# Fitting a nanobody to a bacterial N-acetyltransferase

The surface this nanobody covered, on a bacterial N-acetyltransferase, combined an exposed strand edge, the largely hydrophobic face of a neighboring helix, and charged residues around the margins. All structures and binding outcomes described here came from computational prediction, not from measurement.

Target sequence: MAGSDPWVTLGRTFAQSLAIMQDPAREVFLAMVDGERVGFVVLWMAGPFSGYLQSLCLAPAWRGRGIGGAVLALAEAWVFERSPNVFLCVSSFNPDARRLYERAGYTLVGELPEFMVAGHSEYLFRKTRGPLSSVQG

Starting nanobody: QVQLVESGGGLVRTGGSLRLSCAASGSINDIFHWKWYRQAPGLQREWIATIGNRRVTMYASSVEGRFTGSRENEETVYLYLNNLEPEDTAVYYCEVVNSRTLEGYWGQGTQVTVSS

Predicted structure:
Amino acid sequence: MAGSDPWVTLGRTFAQSLAIMQDPAREVFLAMVDGERVGFVVLWMAGPFSGYLQSLCLAPAWRGRGIGGAVLALAEAWVFERSPNVFLCVSSFNPDARRLYERAGYTLVGELPEFMVAGHSEYLFRKTRGPLSSVQG
Amino acid sequence: QVQLVESGGGLVRTGGSLRLSCAASGSINDIFHWKWYRQAPGLQREWIATIGNRRVTMYASSVEGRFTGSRENEETVYLYLNNLEPEDTAVYYCEVVNSRTLEGYWGQGTQVTVSS
């Protein structure tokens, strides 16, 4: 669902993620509703997986209201203006998040066994608008 | 064919505020979203805000807390610029983007100049 668990891709809290806002290799966006901070997005726009959605985090009070889907859509649009792919990982123990991203048009690219947690996999997913050769700008 | 016109720019002192407006030639439905950009002389155009559906707005971290975007209606959005600094001097542009095709329509821009 558009609840708390599907919208926290790597388990980072709002407070923990503020400490990484100073990293110049990442793009951090603040999500607001009616003047109130509701969450944030962290994207990596460099490297072989340019367009990597590292985090999409909503404050607890705003979860389960469809806001996560709206934030995801805006982040995707931002990436797609600059690059043809959005990548993300979903932990093997989070099937609700997997279903959410599959419904949003993400497809499985591969599995990273024990990438983050012993005994569990991270599944790499991608949503694409086409090959890199068609988006040279 | 969508035409956009930005307005509300001008000369303001450091610490001052302005409200920019972007008006469309007709109603903009919710398949589009509105964006604000700025471009200082000799620099690349910088994205600063996106105004989406469900009253969700997203901001570049560089302007967080100082700039606020809002949708007035289906034809007009605002950008409130507060606590302005000389570094905020730029031409400010509005764009509407079809979220499915990524086709965008731009306004002509409005100049903001922040003096010391």

Residues are numbered sequentially along each chain, not by an antibody scheme. At the start, the binder's CDR2 ran along the target strand containing Leu30 and Met32, while CDR1 and CDR3 met the helix carrying Leu74 and Glu81. Each design made one substitution in the reference, meaning the best design up to that point.

## 1. Thr57→Ile

Thr57→Ile was expected to leave binding about as it was. This CDR2 residue formed a backbone-to-backbone hydrogen bond with the target's Met32, and isoleucine kept it. Both side chains are compact and β-branched, which may explain the easy exchange. The reference kept threonine.

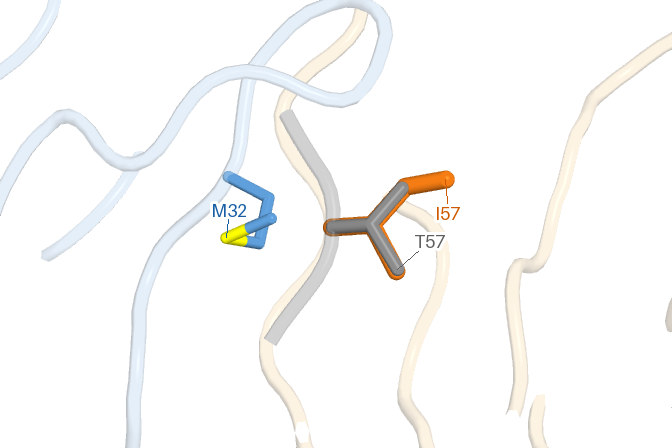
Thr57→Ile beside the target's Met32, with the old side chain in gray, the new one in orange and target residues in blue. These views use one predicted model apiece and draw its polar contacts as dashes; the discussion ignores those that don't recur across predictions.

## 2. Arg54→Lys

Compared with the reference, Arg54→Lys produced equivalent predicted binding. The CDR2 arginine had hydrogen-bonded to the backbone of the target's Arg65, whereas lysine rested against the target's Gly66 and Ala70. That hydrogen bond seemed dispensable, at least with another long, positive side chain in place. Arginine stayed.

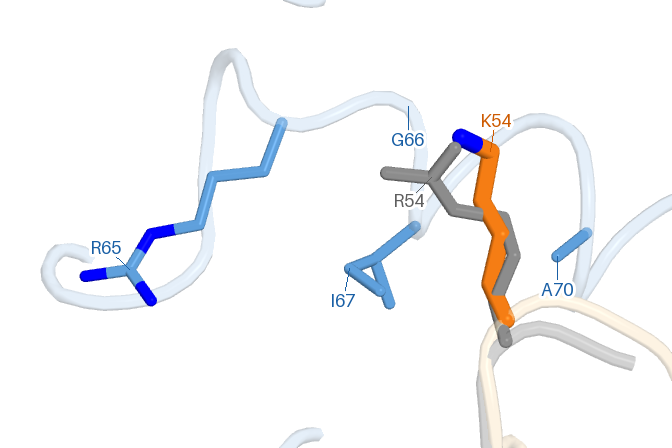
Arg54→Lys near the target's Arg65, Gly66, Ile67 and Ala70.

## 3. Lys35→Leu

Honestly, the Lys35→Leu mutant looked like a step backward in the prediction. Lysine, in CDR1, had formed a salt bridge with the target's Glu81, and the shorter, uncharged leucine only grazed that residue. Losing the charge pair probably outweighed any relief from repulsion by the target's nearby Arg82. Leucine was dropped.

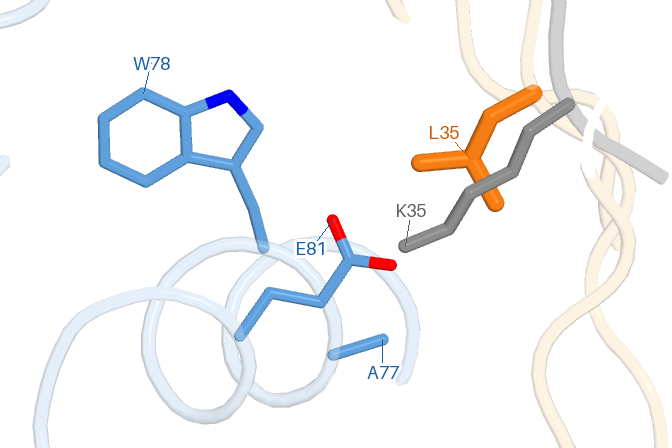
Lys35→Leu near the target's Ala77, Trp78 and Glu81.

## 4. Arg54→Ile

Following Arg54→Ile, the modelled complex was less stable, so the reference stood. Isoleucine touched the target's Ala70 and gave up the hydrogen bond to Arg65. Lysine had lost that bond without penalty, so the likelier cause was the loss of length, flexibility or positive charge.

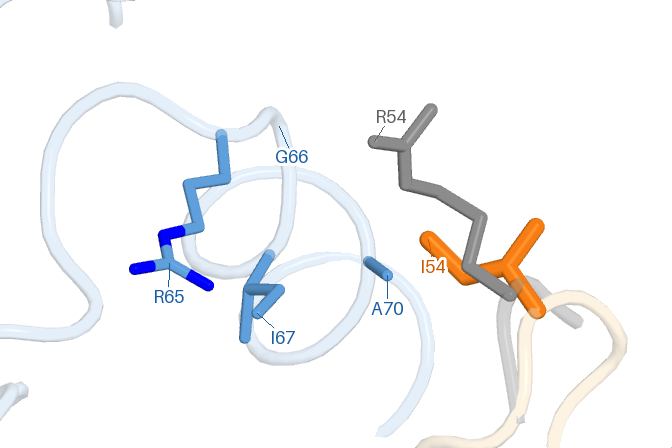
Arg54→Ile near the target's Arg65, Gly66, Ile67 and Ala70.

## 5. Leu102→Glu

The Leu102→Glu variant was predicted to perform on par with the reference. In CDR3, leucine had nestled against the target's Phe80, Glu81 and Arg129. Glutamate traded that packing for a salt bridge with Arg129, while the binder's Arg100 lost its backbone hydrogen bond to the same residue. Gains and losses apparently canceled, and leucine remained.

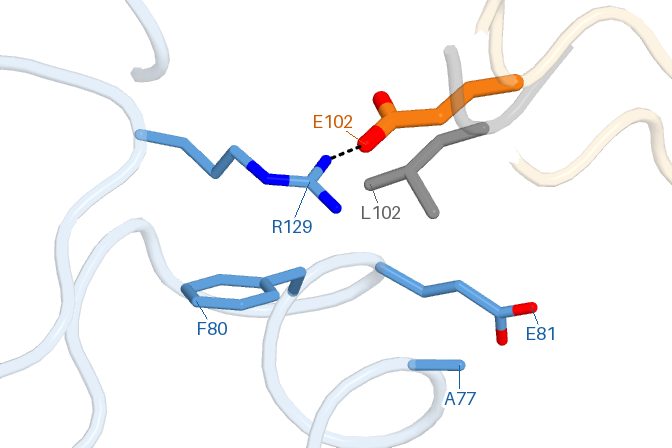
Leu102→Glu among the target's Ala77, Phe80, Glu81 and Arg129.

## 6. Thr57→Phe

With Thr57→Phe, the computed verdict for binding was severe impairment. The backbone bond to the target's Met32 survived, but the binder's Arg54, Arg55 and Val56 lost contacts with the target's Arg65, Asp34 and Ile67, respectively. Since isoleucine had been tolerated, the bulky ring may have disturbed how CDR2 sat. It was not kept.

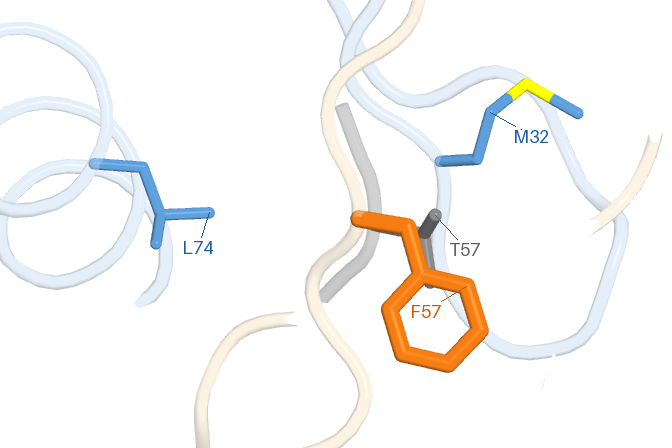
Thr57→Phe with the target's Met32 and Leu74.

## 7. His33→Phe

His33→Phe was expected to improve binding. The CDR1 histidine had touched only the target's Leu74, while phenylalanine also reached Ala73 and Ala77. Small alanines leave room on a helix face, and a nonpolar ring probably covered this patch better than a polar one. This design became the reference.

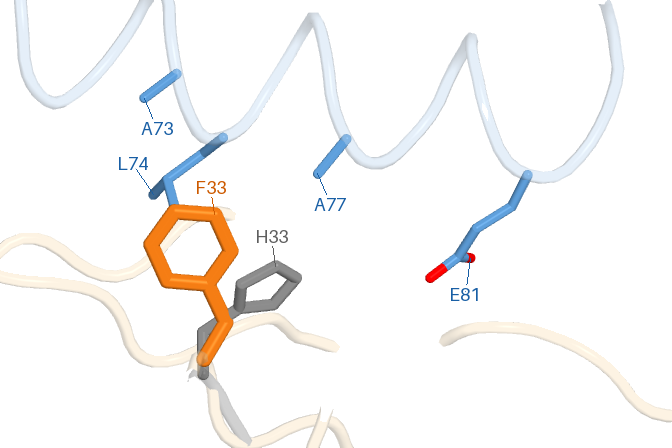
His33→Phe near the target's Ala73, Leu74, Ala77 and Glu81.

## 8. Arg55→Tyr

Relative to the new reference, Arg55→Tyr produced much looser predicted binding. This CDR2 arginine had lain against the target's Asp34 and formed a salt bridge with it. Tyrosine merely brushed the target's Met32, Val33 and Asp34, and a neutral ring could not replace the charge pair. Arginine was retained.

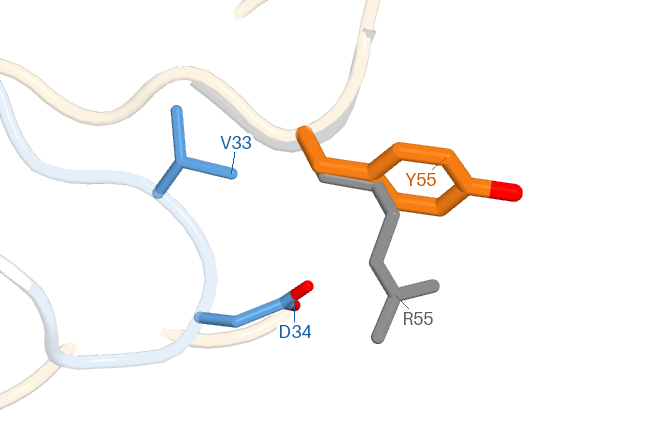
Arg55→Tyr beside the target's Val33 and Asp34.

## 9. Met58→Leu

In the model, the Met58→Leu mutant looked like an improvement. The CDR2 methionine had sat between strand and helix, against the target's Phe29, Leu74 and Ala75. Leucine kept those partners and added Ala31, suggesting that its branched shape filled this hydrophobic groove more snugly. It joined Phe33 in the reference.

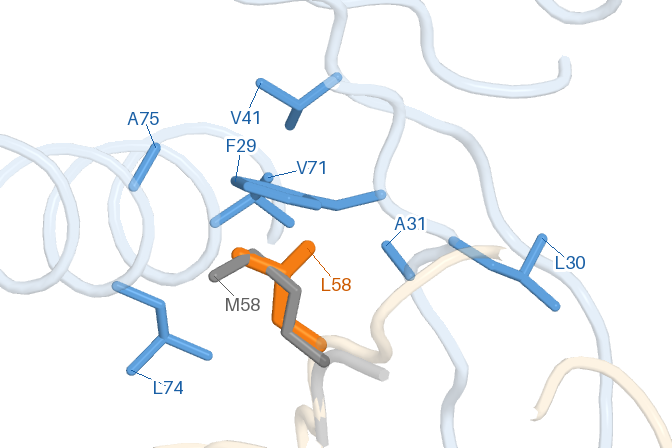
Met58→Leu among the target's Phe29, Leu30, Ala31, Val41, Val71, Leu74 and Ala75.

## 10. Arg55→Leu

Following Arg55→Leu, the predicted complex was far less stable, and the substitution was discarded. Like tyrosine, leucine lost the salt bridge to the target's Asp34 and made only glancing contact nearby. An aromatic and an aliphatic replacement had now fared similarly, pointing to the missing positive charge as the shared cause.

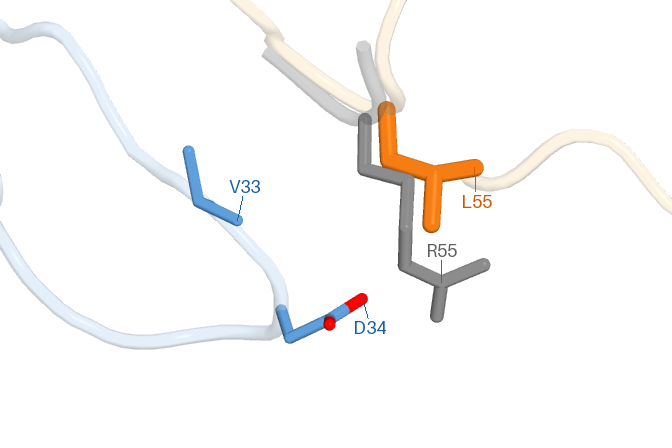
Arg55→Leu beside the target's Val33 and Asp34.

## 11. Thr101→Gln

The Thr101→Gln variant was predicted to perform far worse than the reference. In that reference, the backbone of this CDR3 threonine hydrogen-bonded to the target's Arg129. Glutamine made no lasting contact, and the binder's Leu102 slipped off the target's Phe80. A side-chain change that breaks a backbone bond suggests a shift in the loop, so threonine may have helped shape CDR3. It stayed.

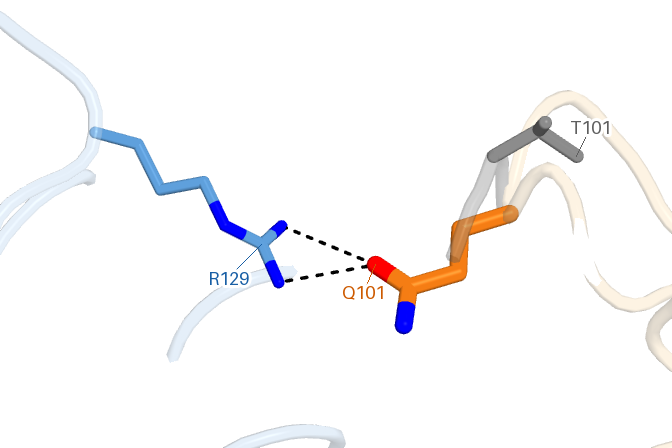
Thr101→Gln near the target's Arg129, with the old binder laid onto the new pose.

## 12. Tyr59→His

For Tyr59→His, the computed verdict for binding was essentially no change. Like tyrosine, histidine at this CDR2 position made a backbone-to-backbone hydrogen bond with the target's Leu30 and leaned on Met32. Either ring seemed adequate, and the reference kept tyrosine.

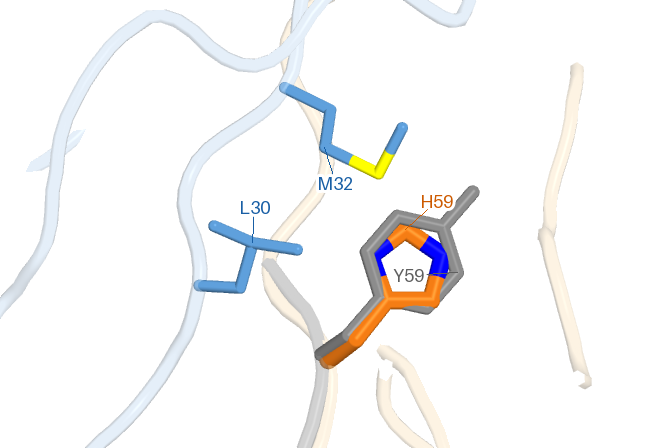
Tyr59→His beside the target's Leu30 and Met32.

## 13. Lys35→Arg

Lys35→Arg was expected to strengthen binding. Arginine preserved the salt bridge to the target's Glu81 and added contact with Trp78, though it came close to the like-charged Arg82. Some contacts shifted elsewhere: the binder's Leu102 gained one with Glu81, and its Tyr37 lost a hydrogen bond there. Arginine's broad, flat tip plausibly suited a site offering both an acid and an aromatic ring. This design became the reference.

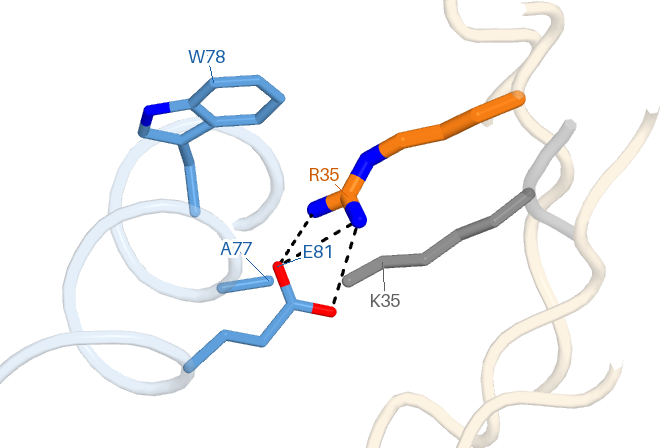
Lys35→Arg near the target's Ala77, Trp78 and Glu81.

## 14. Phe33→Tyr

Set against that reference, Phe33→Tyr produced looser predicted binding. Both rings touched the target's Leu74 and Ala77, so the contacts did not explain the difference. Given that phenylalanine had also outperformed histidine, a polar group may simply have been unwelcome on this patch. Phenylalanine remained.

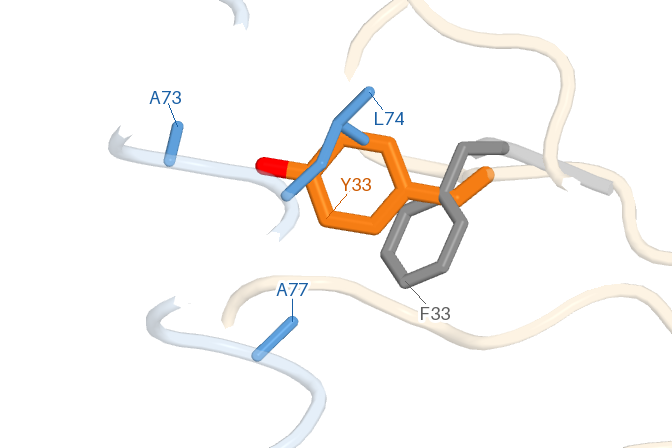
Phe33→Tyr near the target's Ala73, Leu74 and Ala77.

## 15. Glu95→Asn

The Glu95→Asn mutant looked like a setback in the prediction. This CDR3 glutamate had sat near the target's Glu81, an apparent repulsion that asparagine removed without making a stable contact of its own. However, the binder's Arg35 lost contact with the target's Trp78, and its Thr50 with Leu74, although other contacts appeared. Glutamate may have helped position Arg35, and it was kept.

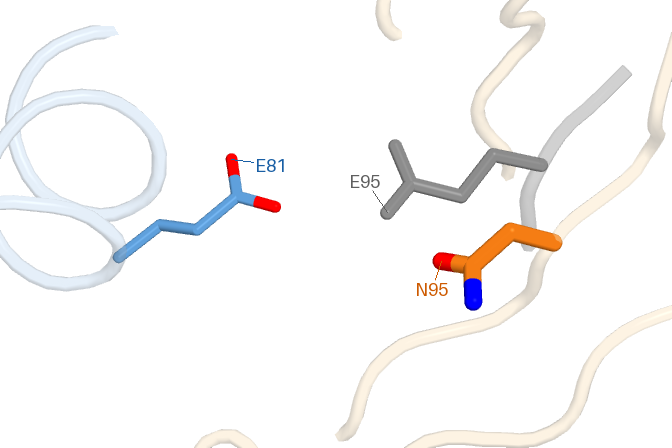
Glu95→Asn near the target's Glu81.

## What this target wants from a binder

The best design carried His33→Phe + Lys35→Arg + Met58→Leu. It was predicted to bind far better than the starting nanobody, with a confidently modelled interface.

Final nanobody: QVQLVESGGGLVRTGGSLRLSCAASGSINDIFFWRWYRQAPGLQREWIATIGNRRVTLYASSVEGRFTGSRENEETVYLYLNNLEPEDTAVYYCEVVNSRTLEGYWGQGTQVTVSS

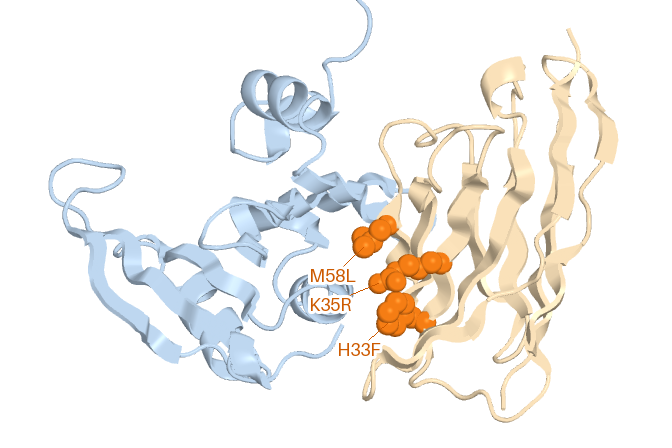
The whole final complex, with the target in pale blue, the binder in pale orange and the side chains that differ from the start as orange spheres.

The predictions favored nonpolar side chains on the hydrophobic center: phenylalanine at binder position 33, over the target's Leu74 and Ala77, and leucine at 58, between Phe29, Ala31 and Leu74. At the margins they favored positive charge, with arginine at binder position 55 facing Asp34 and at 35 facing Glu81 and Trp78. Position 54 accepted either arginine or lysine.

Binder positions 57 and 59 paired with the target's strand through their backbones, tolerating a compact β-branched residue at 57 and either tested ring at 59. Position 102 accepted leucine or glutamate. The framework's Trp47, against the target's Phe29 and Trp78, and Glu64, paired with Arg37, also contributed contacts but were never varied.

The predictions argued most strongly against neutral replacements for the binder's Arg55, a bulky ring at 57 and glutamine at 101. They also disfavored aliphatic residues at 35 and 54, polar rings at 33, and exchanging Glu95 for asparagine, however awkward its charge looked.